# Fitting a nanobody to FliW

A phenylalanine sits in a loop near the C-terminus of FliW, offering a broad, oily ring to any partner that can reach it. This flagellar assembly factor, from an unclassified Ruminococcus, was the target of a nanobody design run.

Target sequence: MIIKTRDFGEIEIDEKEIVTFKCPVLGFDEFTKYVVLIDESIGENFGWLQSTEESELCFTLANPKLIGDDYKPIINKDFLNAVGGSYDEMWLVAVINEDVSNSKVNLKSPIIINTKEKLGAQAISESPLPVRYQLFSGKESE

Starting nanobody: QVQLVESGGGLVQAGGSLRLSCAASGSDSGFALAGWYRQAPGKQRELVAAIIFGTLTGYADSVKGRFTLSRDNAKNTVYLQMNSLKPEDTAVYYCNVNIDGEYWGQGTQVTVSS

The predicted pose of the binder on its target:
Amino acid sequence: MIIKTRDFGEIEIDEKEIVTFKCPVLGFDEFTKYVVLIDESIGENFGWLQSTEESELCFTLANPKLIGDDYKPIINKDFLNAVGGSYDEMWLVAVINEDVSNSKVNLKSPIIINTKEKLGAQAISESPLPVRYQLFSGKESE
Amino acid sequence: QVQLVESGGGLVQAGGSLRLSCAASGSDSGFALAGWYRQAPGKQRELVAAIIFGTLTGYADSVKGRFTLSRDNAKNTVYLQMNSLKPEDTAVYYCNVNIDGEYWGQGTQVTVSS
């Protein structure tokens, strides 16, 4: 199928790749159908969660491996059940600022996806994780 | 094991130029995030320049217009071109990259004499 997007123009997607979000992205409850877009020239560490229902709705995704091995969110059963009992993909919602050094990721509420069932959820971790984590770590001399 | 090799530092007179390089060894993956930080004696480490997506760059106010960060994807290398150098730019410069976690270089000394 062909969908219109604000940021990528008209794109052709495989309907089988559409992910249905049973636990919606926070603040966007009325939109449940998304596709994950990857640009190979940028690499595997970033993607976009593009709504198939609203052309202007798209979230930047960051791979959790960018945070490192210490990132281990606790995902409770309610979110696991919403994606069919397990997930095999996790993404973090990122805000890439015009000043790149101020870009943030949401560590508290990861996106989980069961790619076999094509089910997604924005989970809320039980761990005390920040919503606005800074991507460039040396800014605060830590 | 990923290792970062920094080069290009040294002693230069004020108004001169240097080009720092940071090359990753032990990984075929490209840089997702890269940045240059610097630390002068008795000061906190500060971000000087950063790149994301391989194309979007940001700079500290103190270096805007003088420093340029670039990336060579084929060589897994990030460069910092430093022009119009000032004595205030004297510091140890550190490369920082994210591949499958965060990696830091050992640092390279830049000394700008008046």

Every structure and effect on binding here came from a computer model's assessment, not from measurement. Each step mutated the best design so far, called the reference. Target residues have three-letter names (Phe136), while nanobody residues are spelled out and numbered sequentially along the chain.

## 1. All three binding loops

The starting nanobody had no reliable placement on FliW. The first step changed alanine 32 to glutamine in CDR1, isoleucine 51 to methionine and glycine 58 to tyrosine in CDR2, and asparagine 98 to histidine in CDR3.

The variant ranked better and became the reference. Glutamine 32 lay against Phe46 and hydrogen-bonded to Asn45 and the Ile42 backbone. Tyrosine 58 met Val100 and Ser101, histidine 98 met Leu66, and methionine 51 grazed Phe136. Larger side chains plausibly supplied missing surface, though none could be credited alone.

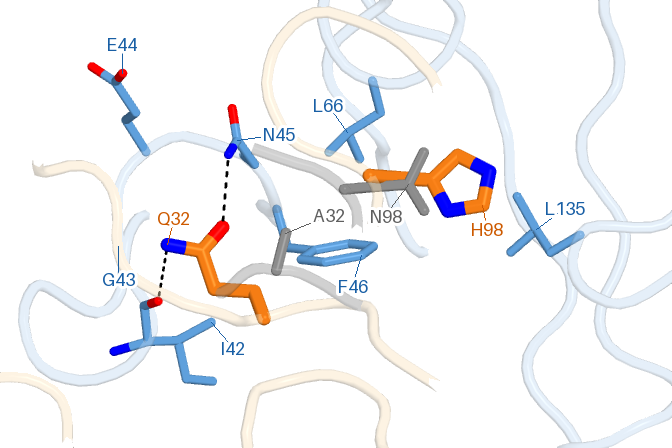
Alanine 32 to glutamine and asparagine 98 to histidine near Ile42, Asn45 and Leu66, with old side chains gray, new ones orange and target residues blue. Throughout, dashed lines are the polar contacts of just the one model drawn; the text follows the consensus of the predictions, so the two can differ.

## 2. Positions 34, 53 and 98

Next came alanine 34 to glutamate, phenylalanine 53 to leucine and histidine 98 to tyrosine. The alanine had skimmed Phe136, the phenylalanine had rested on Ile42, Phe46, Thr60 and Ile96, and the histidine on Leu66.

Predicted binding was far worse, with no dependable pose. A charge beside the Phe136 ring may have been costly.

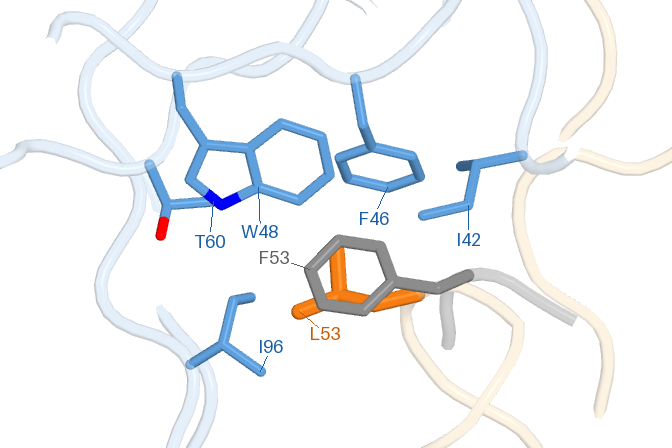
Phenylalanine 53 to leucine, overlaid on the reference pose near Ile42, Phe46 and Ile96.

## 3. Positions 29 and 102

Serine 29 to glycine and glutamate 102 to valine altered light contacts, the first with Lys65 and the second with Leu66, Ile67 and the target's tail.

The pair was predicted to be harmless, and the reference stood. Glycine lost its contact and valine still brushed Leu66 and Ile67. New interactions elsewhere, including a salt bridge from arginine 45 to Glu140, may have compensated.

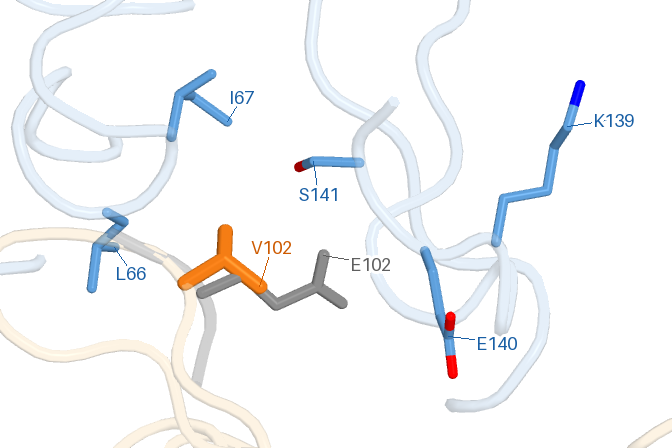
Glutamate 102 to valine near Leu66, Ile67 and Glu140.

## 4. Positions 56 and 101

This step tried leucine 56 to histidine and glycine 101 to lysine. The leucine had grazed Ile96 and Val100, while the glycine had shared a backbone-to-backbone hydrogen bond with Lys65.

The variant came out far behind in the prediction and could not be placed reliably. That close backbone approach may depend on glycine's lack of a side chain.

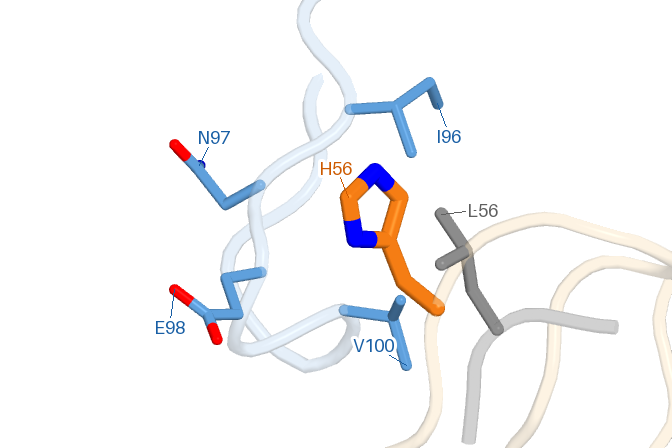
Leucine 56 to histidine near Ile96 and Val100.

## 5. Position 33

A single mutation, leucine 33 to isoleucine, reshaped a CDR1 side chain lying against Leu135 and Phe136.

It was predicted to be helpful and was kept. Isoleucine held both contacts and added Phe46, although histidine 98 slipped off Leu66. Branching nearer the backbone apparently suited this hydrophobic patch.

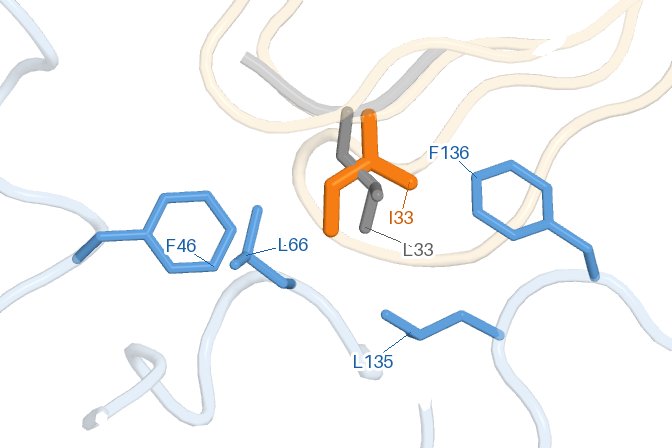
Leucine 33 to isoleucine among Phe46, Leu135 and Phe136.

## 6. Positions 33, 56 and 101

Isoleucine 33 to arginine, at that same patch, came with leucine 56 to isoleucine beside Val100 and glycine 101 to lysine beside Lys65.

The result was a far poorer predicted binder with no settled pose. Burying arginine's charge is one likely cost, and losing the glycine another.

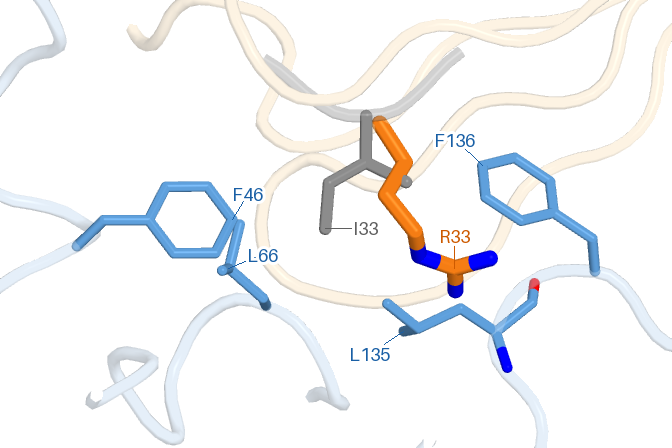
Isoleucine 33 to arginine, overlaid on the reference pose near Phe46, Leu135 and Phe136.

## 7. Positions 52, 53 and 58

CDR2 took isoleucine 52 to arginine, phenylalanine 53 to tyrosine and tyrosine 58 to asparagine. The isoleucine had touched Ile96, Val100 and Phe136; the phenylalanine Ile42, Phe46, Trp48 and Ile96; and the tyrosine Val100 and Ser101.

This design ranked far worse, its placement uncertain. Polar groups probably shed water against this oily surface for little return.

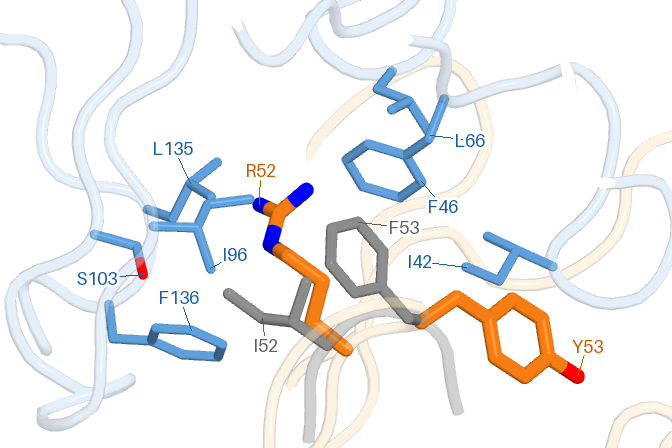
Isoleucine 52 to arginine and phenylalanine 53 to tyrosine, overlaid on the reference pose near Phe46, Ile96 and Phe136.

## 8. Positions 33, 35, 53 and 101

The mutations were isoleucine 33 to tyrosine, glycine 35 to valine, phenylalanine 53 to aspartate and glycine 101 to proline. The first three positions had faced the surface around Phe46 and Phe136, and the last had bonded to Lys65.

The variant was predicted to bind far worse. It sat differently, with tyrosine 33 on Lys108 and Val131 and aspartate 53 salt-bridged to Arg132. Bulk, charge and proline's missing backbone hydrogen could each have spoiled the earlier fit.

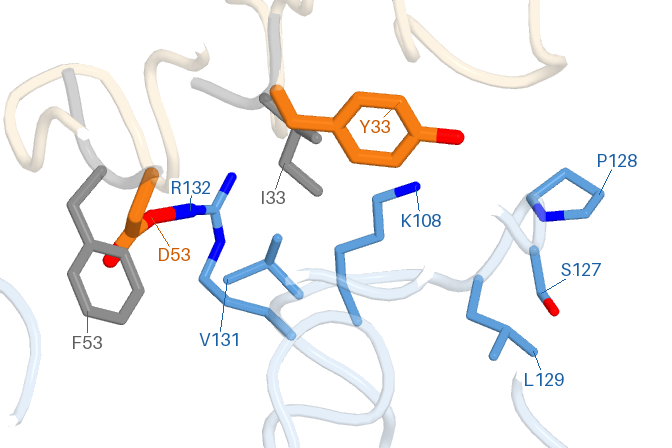
Isoleucine 33 to tyrosine and phenylalanine 53 to aspartate near Lys108, Val131 and Arg132, with the reference laid onto the variant's pose.

## 9. Positions 29, 52 and 58

Serine 29 to phenylalanine, near Lys65, accompanied isoleucine 52 to threonine and tyrosine 58 to methionine, both at contacts with Val100.

The design fell far behind in the prediction and lacked a trustworthy pose. Threonine branches like isoleucine but may be too small and polar to replace it here.

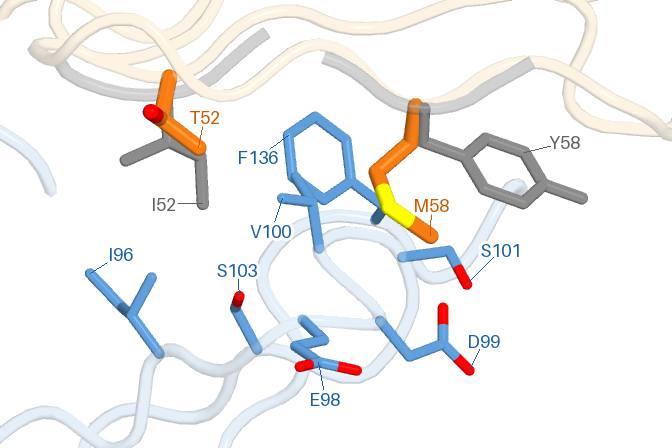
Isoleucine 52 to threonine and tyrosine 58 to methionine, overlaid on the reference pose near Ile96, Val100 and Ser101.

## 10. Positions 29 and 31

CDR1 received serine 29 to aspartate and phenylalanine 31 to isoleucine. The serine had only brushed Lys65, and the phenylalanine had no lasting contact.

The pair came out ahead in the prediction and was carried forward. Aspartate formed a salt bridge with Lys65, which probably outweighed the like charge of nearby Glu44 and glutamine 32's lost bond to Asn45. Isoleucine 31 made no steady contact either.

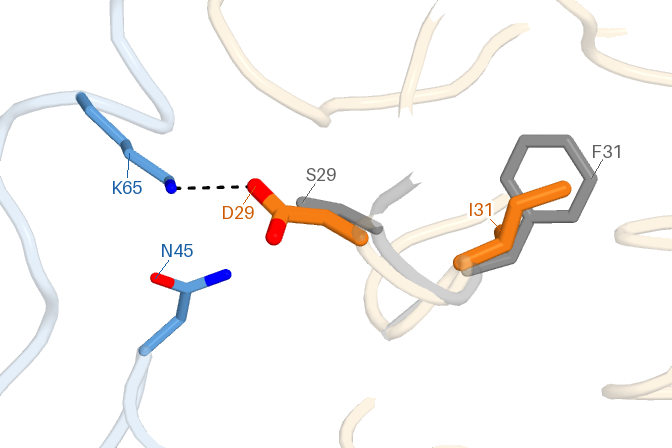
Serine 29 to aspartate and phenylalanine 31 to isoleucine, with Asn45 and Lys65.

## 11. Positions 56 and 58

Leucine 56 to lysine changed a faint contact with Ile96 and Val100, while tyrosine 58 to aspartate removed a ring from Val100 and Ser101.

This better predicted binder became the reference. Both new residues leaned on Val100, and aspartate hydrogen-bonded to its backbone despite the nearby Asp99. That bond may have helped, but contacts also shifted elsewhere, with tyrosine 37 and isoleucine 52 leaving Phe136.

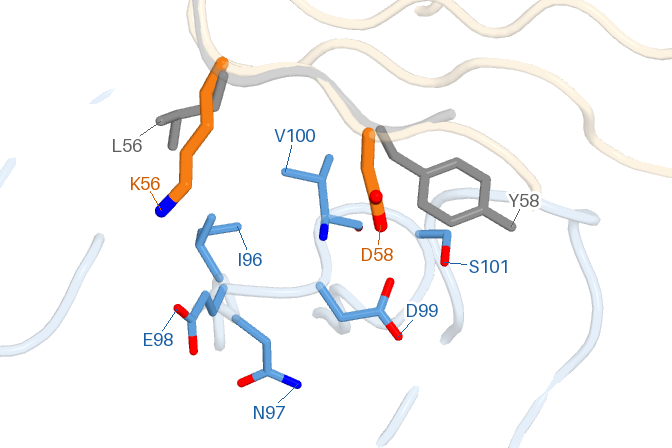
Tyrosine 58 to aspartate and leucine 56 to lysine near Asp99, Val100 and Ser101.

## 12. Positions 52, 53, 99 and 101

Isoleucine 52 to arginine and phenylalanine 53 to tyrosine, both on Phe46 and Ile96, joined isoleucine 99 to leucine and glycine 101 to asparagine, both by Lys65.

The combination ranked far worse, and no clear pose emerged. As in step 7, polarity on the hydrophobic patch was a likely cause, perhaps compounded by the loss of glycine.

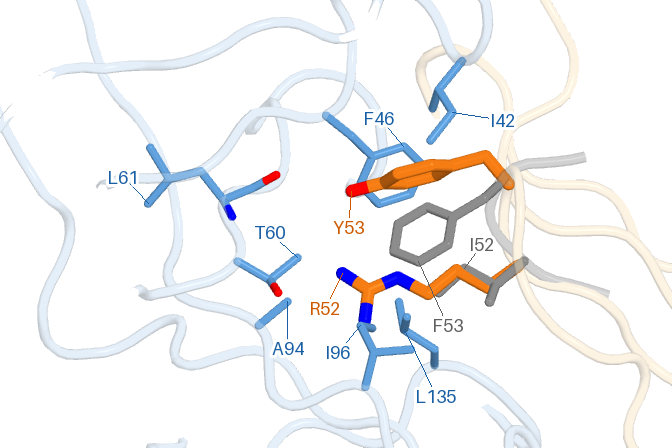
Phenylalanine 53 to tyrosine and isoleucine 52 to arginine, overlaid on the reference pose near Ile42, Phe46 and Ile96.

## 13. Positions 53, 55 and 58

This step combined phenylalanine 53 to valine, threonine 55 to lysine and aspartate 58 to tyrosine. The ring had spanned Ile42, Phe46, Trp48, Thr60 and Ile96, the threonine had no steady partner, and the aspartate had bonded to Val100.

The variant was predicted to bind better and took over as the reference. Valine retained Ile42 and Phe46, lysine 55 reached Ile96 and Val100, and tyrosine covered Asp99 and Ser101. Lysine's long hydrocarbon stem may have replaced some of the ring's coverage.

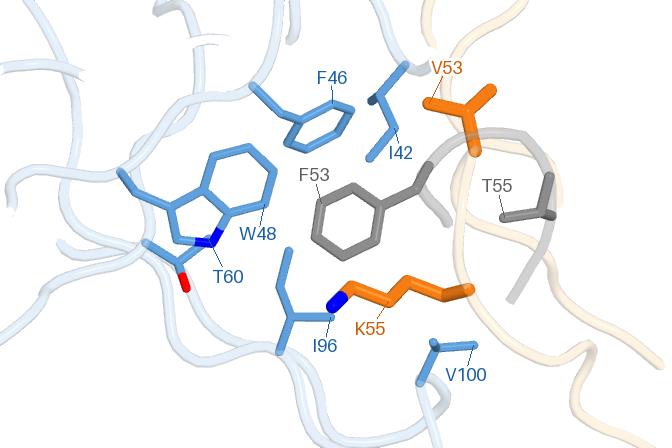
Phenylalanine 53 to valine and threonine 55 to lysine near Ile42, Phe46, Ile96 and Val100.

## 14. Positions 32 and 58

Glutamine 32 to alanine trimmed a side chain touching Asn45 and Leu66, and tyrosine 58 to serine trimmed one on Asp99 and Ser101.

The prediction was about level, so neither was kept. Alanine still met Asn45, and serine hydrogen-bonded to Asp99. By this stage, neither position seemed to need bulk.

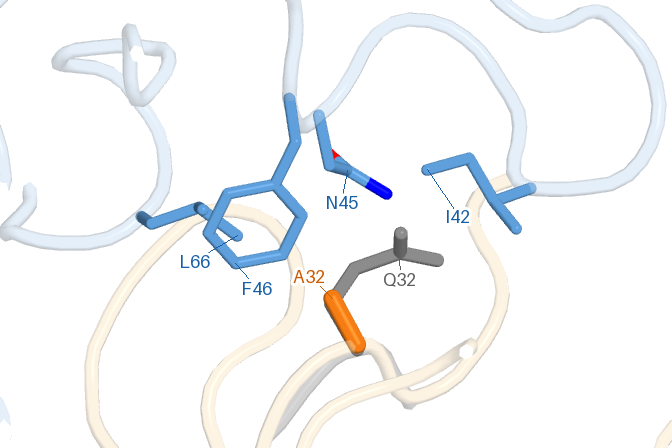
Glutamine 32 to alanine near Asn45 and Leu66.

## 15. Positions 34, 52, 58 and 101

Alanine 34 to lysine and isoleucine 52 to leucine altered neighbors of Phe136. With them came tyrosine 58 to histidine by Asp99 and glycine 101 to tryptophan by Lys65.

Together they were predicted to be very harmful, leaving no convincing pose. Charge at 34 and bulk at 101 echoed earlier losses, though neither was isolated.

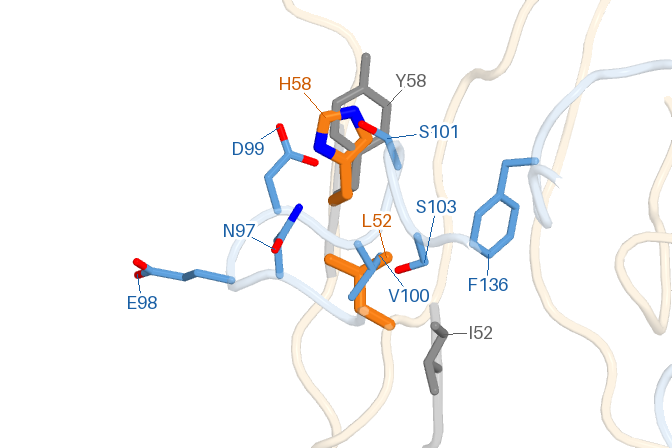
Isoleucine 52 to leucine and tyrosine 58 to histidine, overlaid on the reference pose near Asp99, Val100 and Phe136.

## 16. Positions 52, 58 and 99

Isoleucine 52 to tyrosine enlarged a residue nestled among Phe46, Ile96, Val100 and Phe136. Tyrosine 58 to leucine changed the contact with Asp99 and Ser101, and isoleucine 99 to leucine a slight one with Lys65 and Leu66.

The variant ranked far worse and had no secure placement. Since position 58 had accepted varied residues, crowding at 52 seemed the likelier cause.

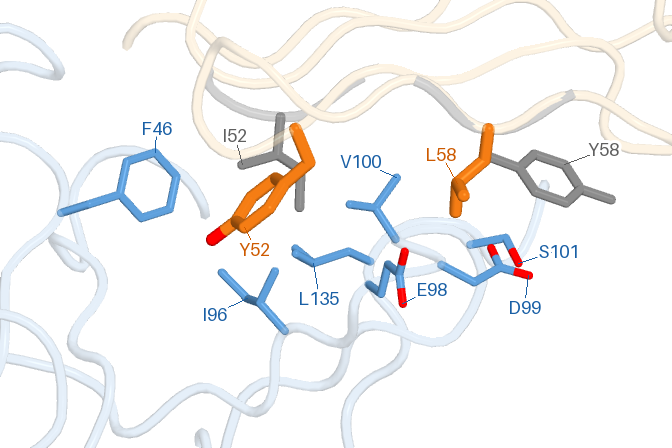
Isoleucine 52 to tyrosine and tyrosine 58 to leucine, overlaid on the reference pose near Phe46, Ile96 and Val100.

## 17. Positions 98 and 102

Histidine 98 to asparagine and glutamate 102 to proline replaced CDR3 residues hydrogen-bonded to the Leu66 backbone and Ser141, respectively.

Predicted binding was much poorer. Asparagine preserved the Leu66 bond and proline met Ile67, but the Ser141 bond disappeared, as did some framework interactions with Gly138. Proline's rigidity may have disturbed the fit along the target's tail.

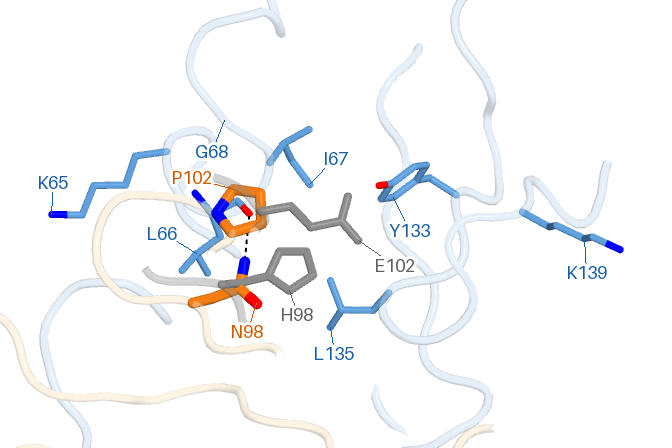
Glutamate 102 to proline and histidine 98 to asparagine near Leu66, Ile67 and Lys139.

## What FliW wants from a binder

The best design came from step 13. It ranked far better than the start and had a confidently predicted interface.

Final nanobody: QVQLVESGGGLVQAGGSLRLSCAASGSDDGIQIAGWYRQAPGKQRELVAAMIVGKKTYYADSVKGRFTLSRDNAKNTVYLQMNSLKPEDTAVYYCNVHIDGEYWGQGTQVTVSS

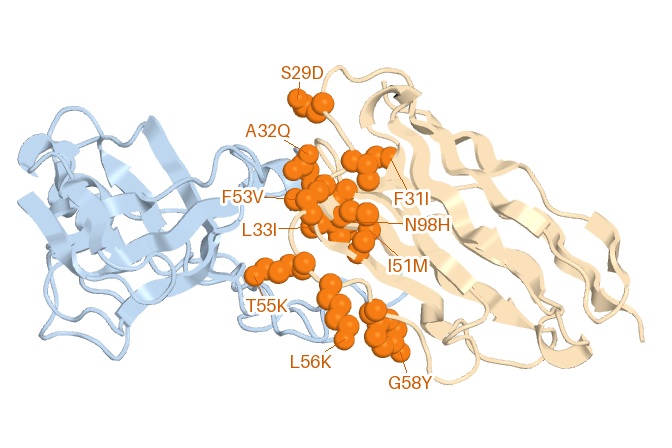
The final complex, with FliW pale blue, the nanobody pale orange and side chains that differ from the start as orange spheres.

The predictions favored a hydrophobic center, with isoleucine 33 on Phe46, Leu135 and Phe136, isoleucine 52 on Phe46, Ile96, Val100 and Phe136, and valine 53 on Ile42 and Phe46, alongside lysine 55 on Ile96. Only isoleucine 33 was tested alone.

Around that center, they favored aspartate 29 opposite Lys65, and glycine 101 and histidine 98 bonding to the backbone of Lys65 and Leu66. Glutamate 102 and the framework's tyrosine 37, arginine 45, leucine 47 and tryptophan 104 lined the tail from Phe136 onward. Positions 32 and 58 accepted both large and small side chains.

The predictions disfavored every combination that put charge at 33 or 34, added polarity at 53, replaced isoleucine 52 or glycine 101, or placed proline at 102.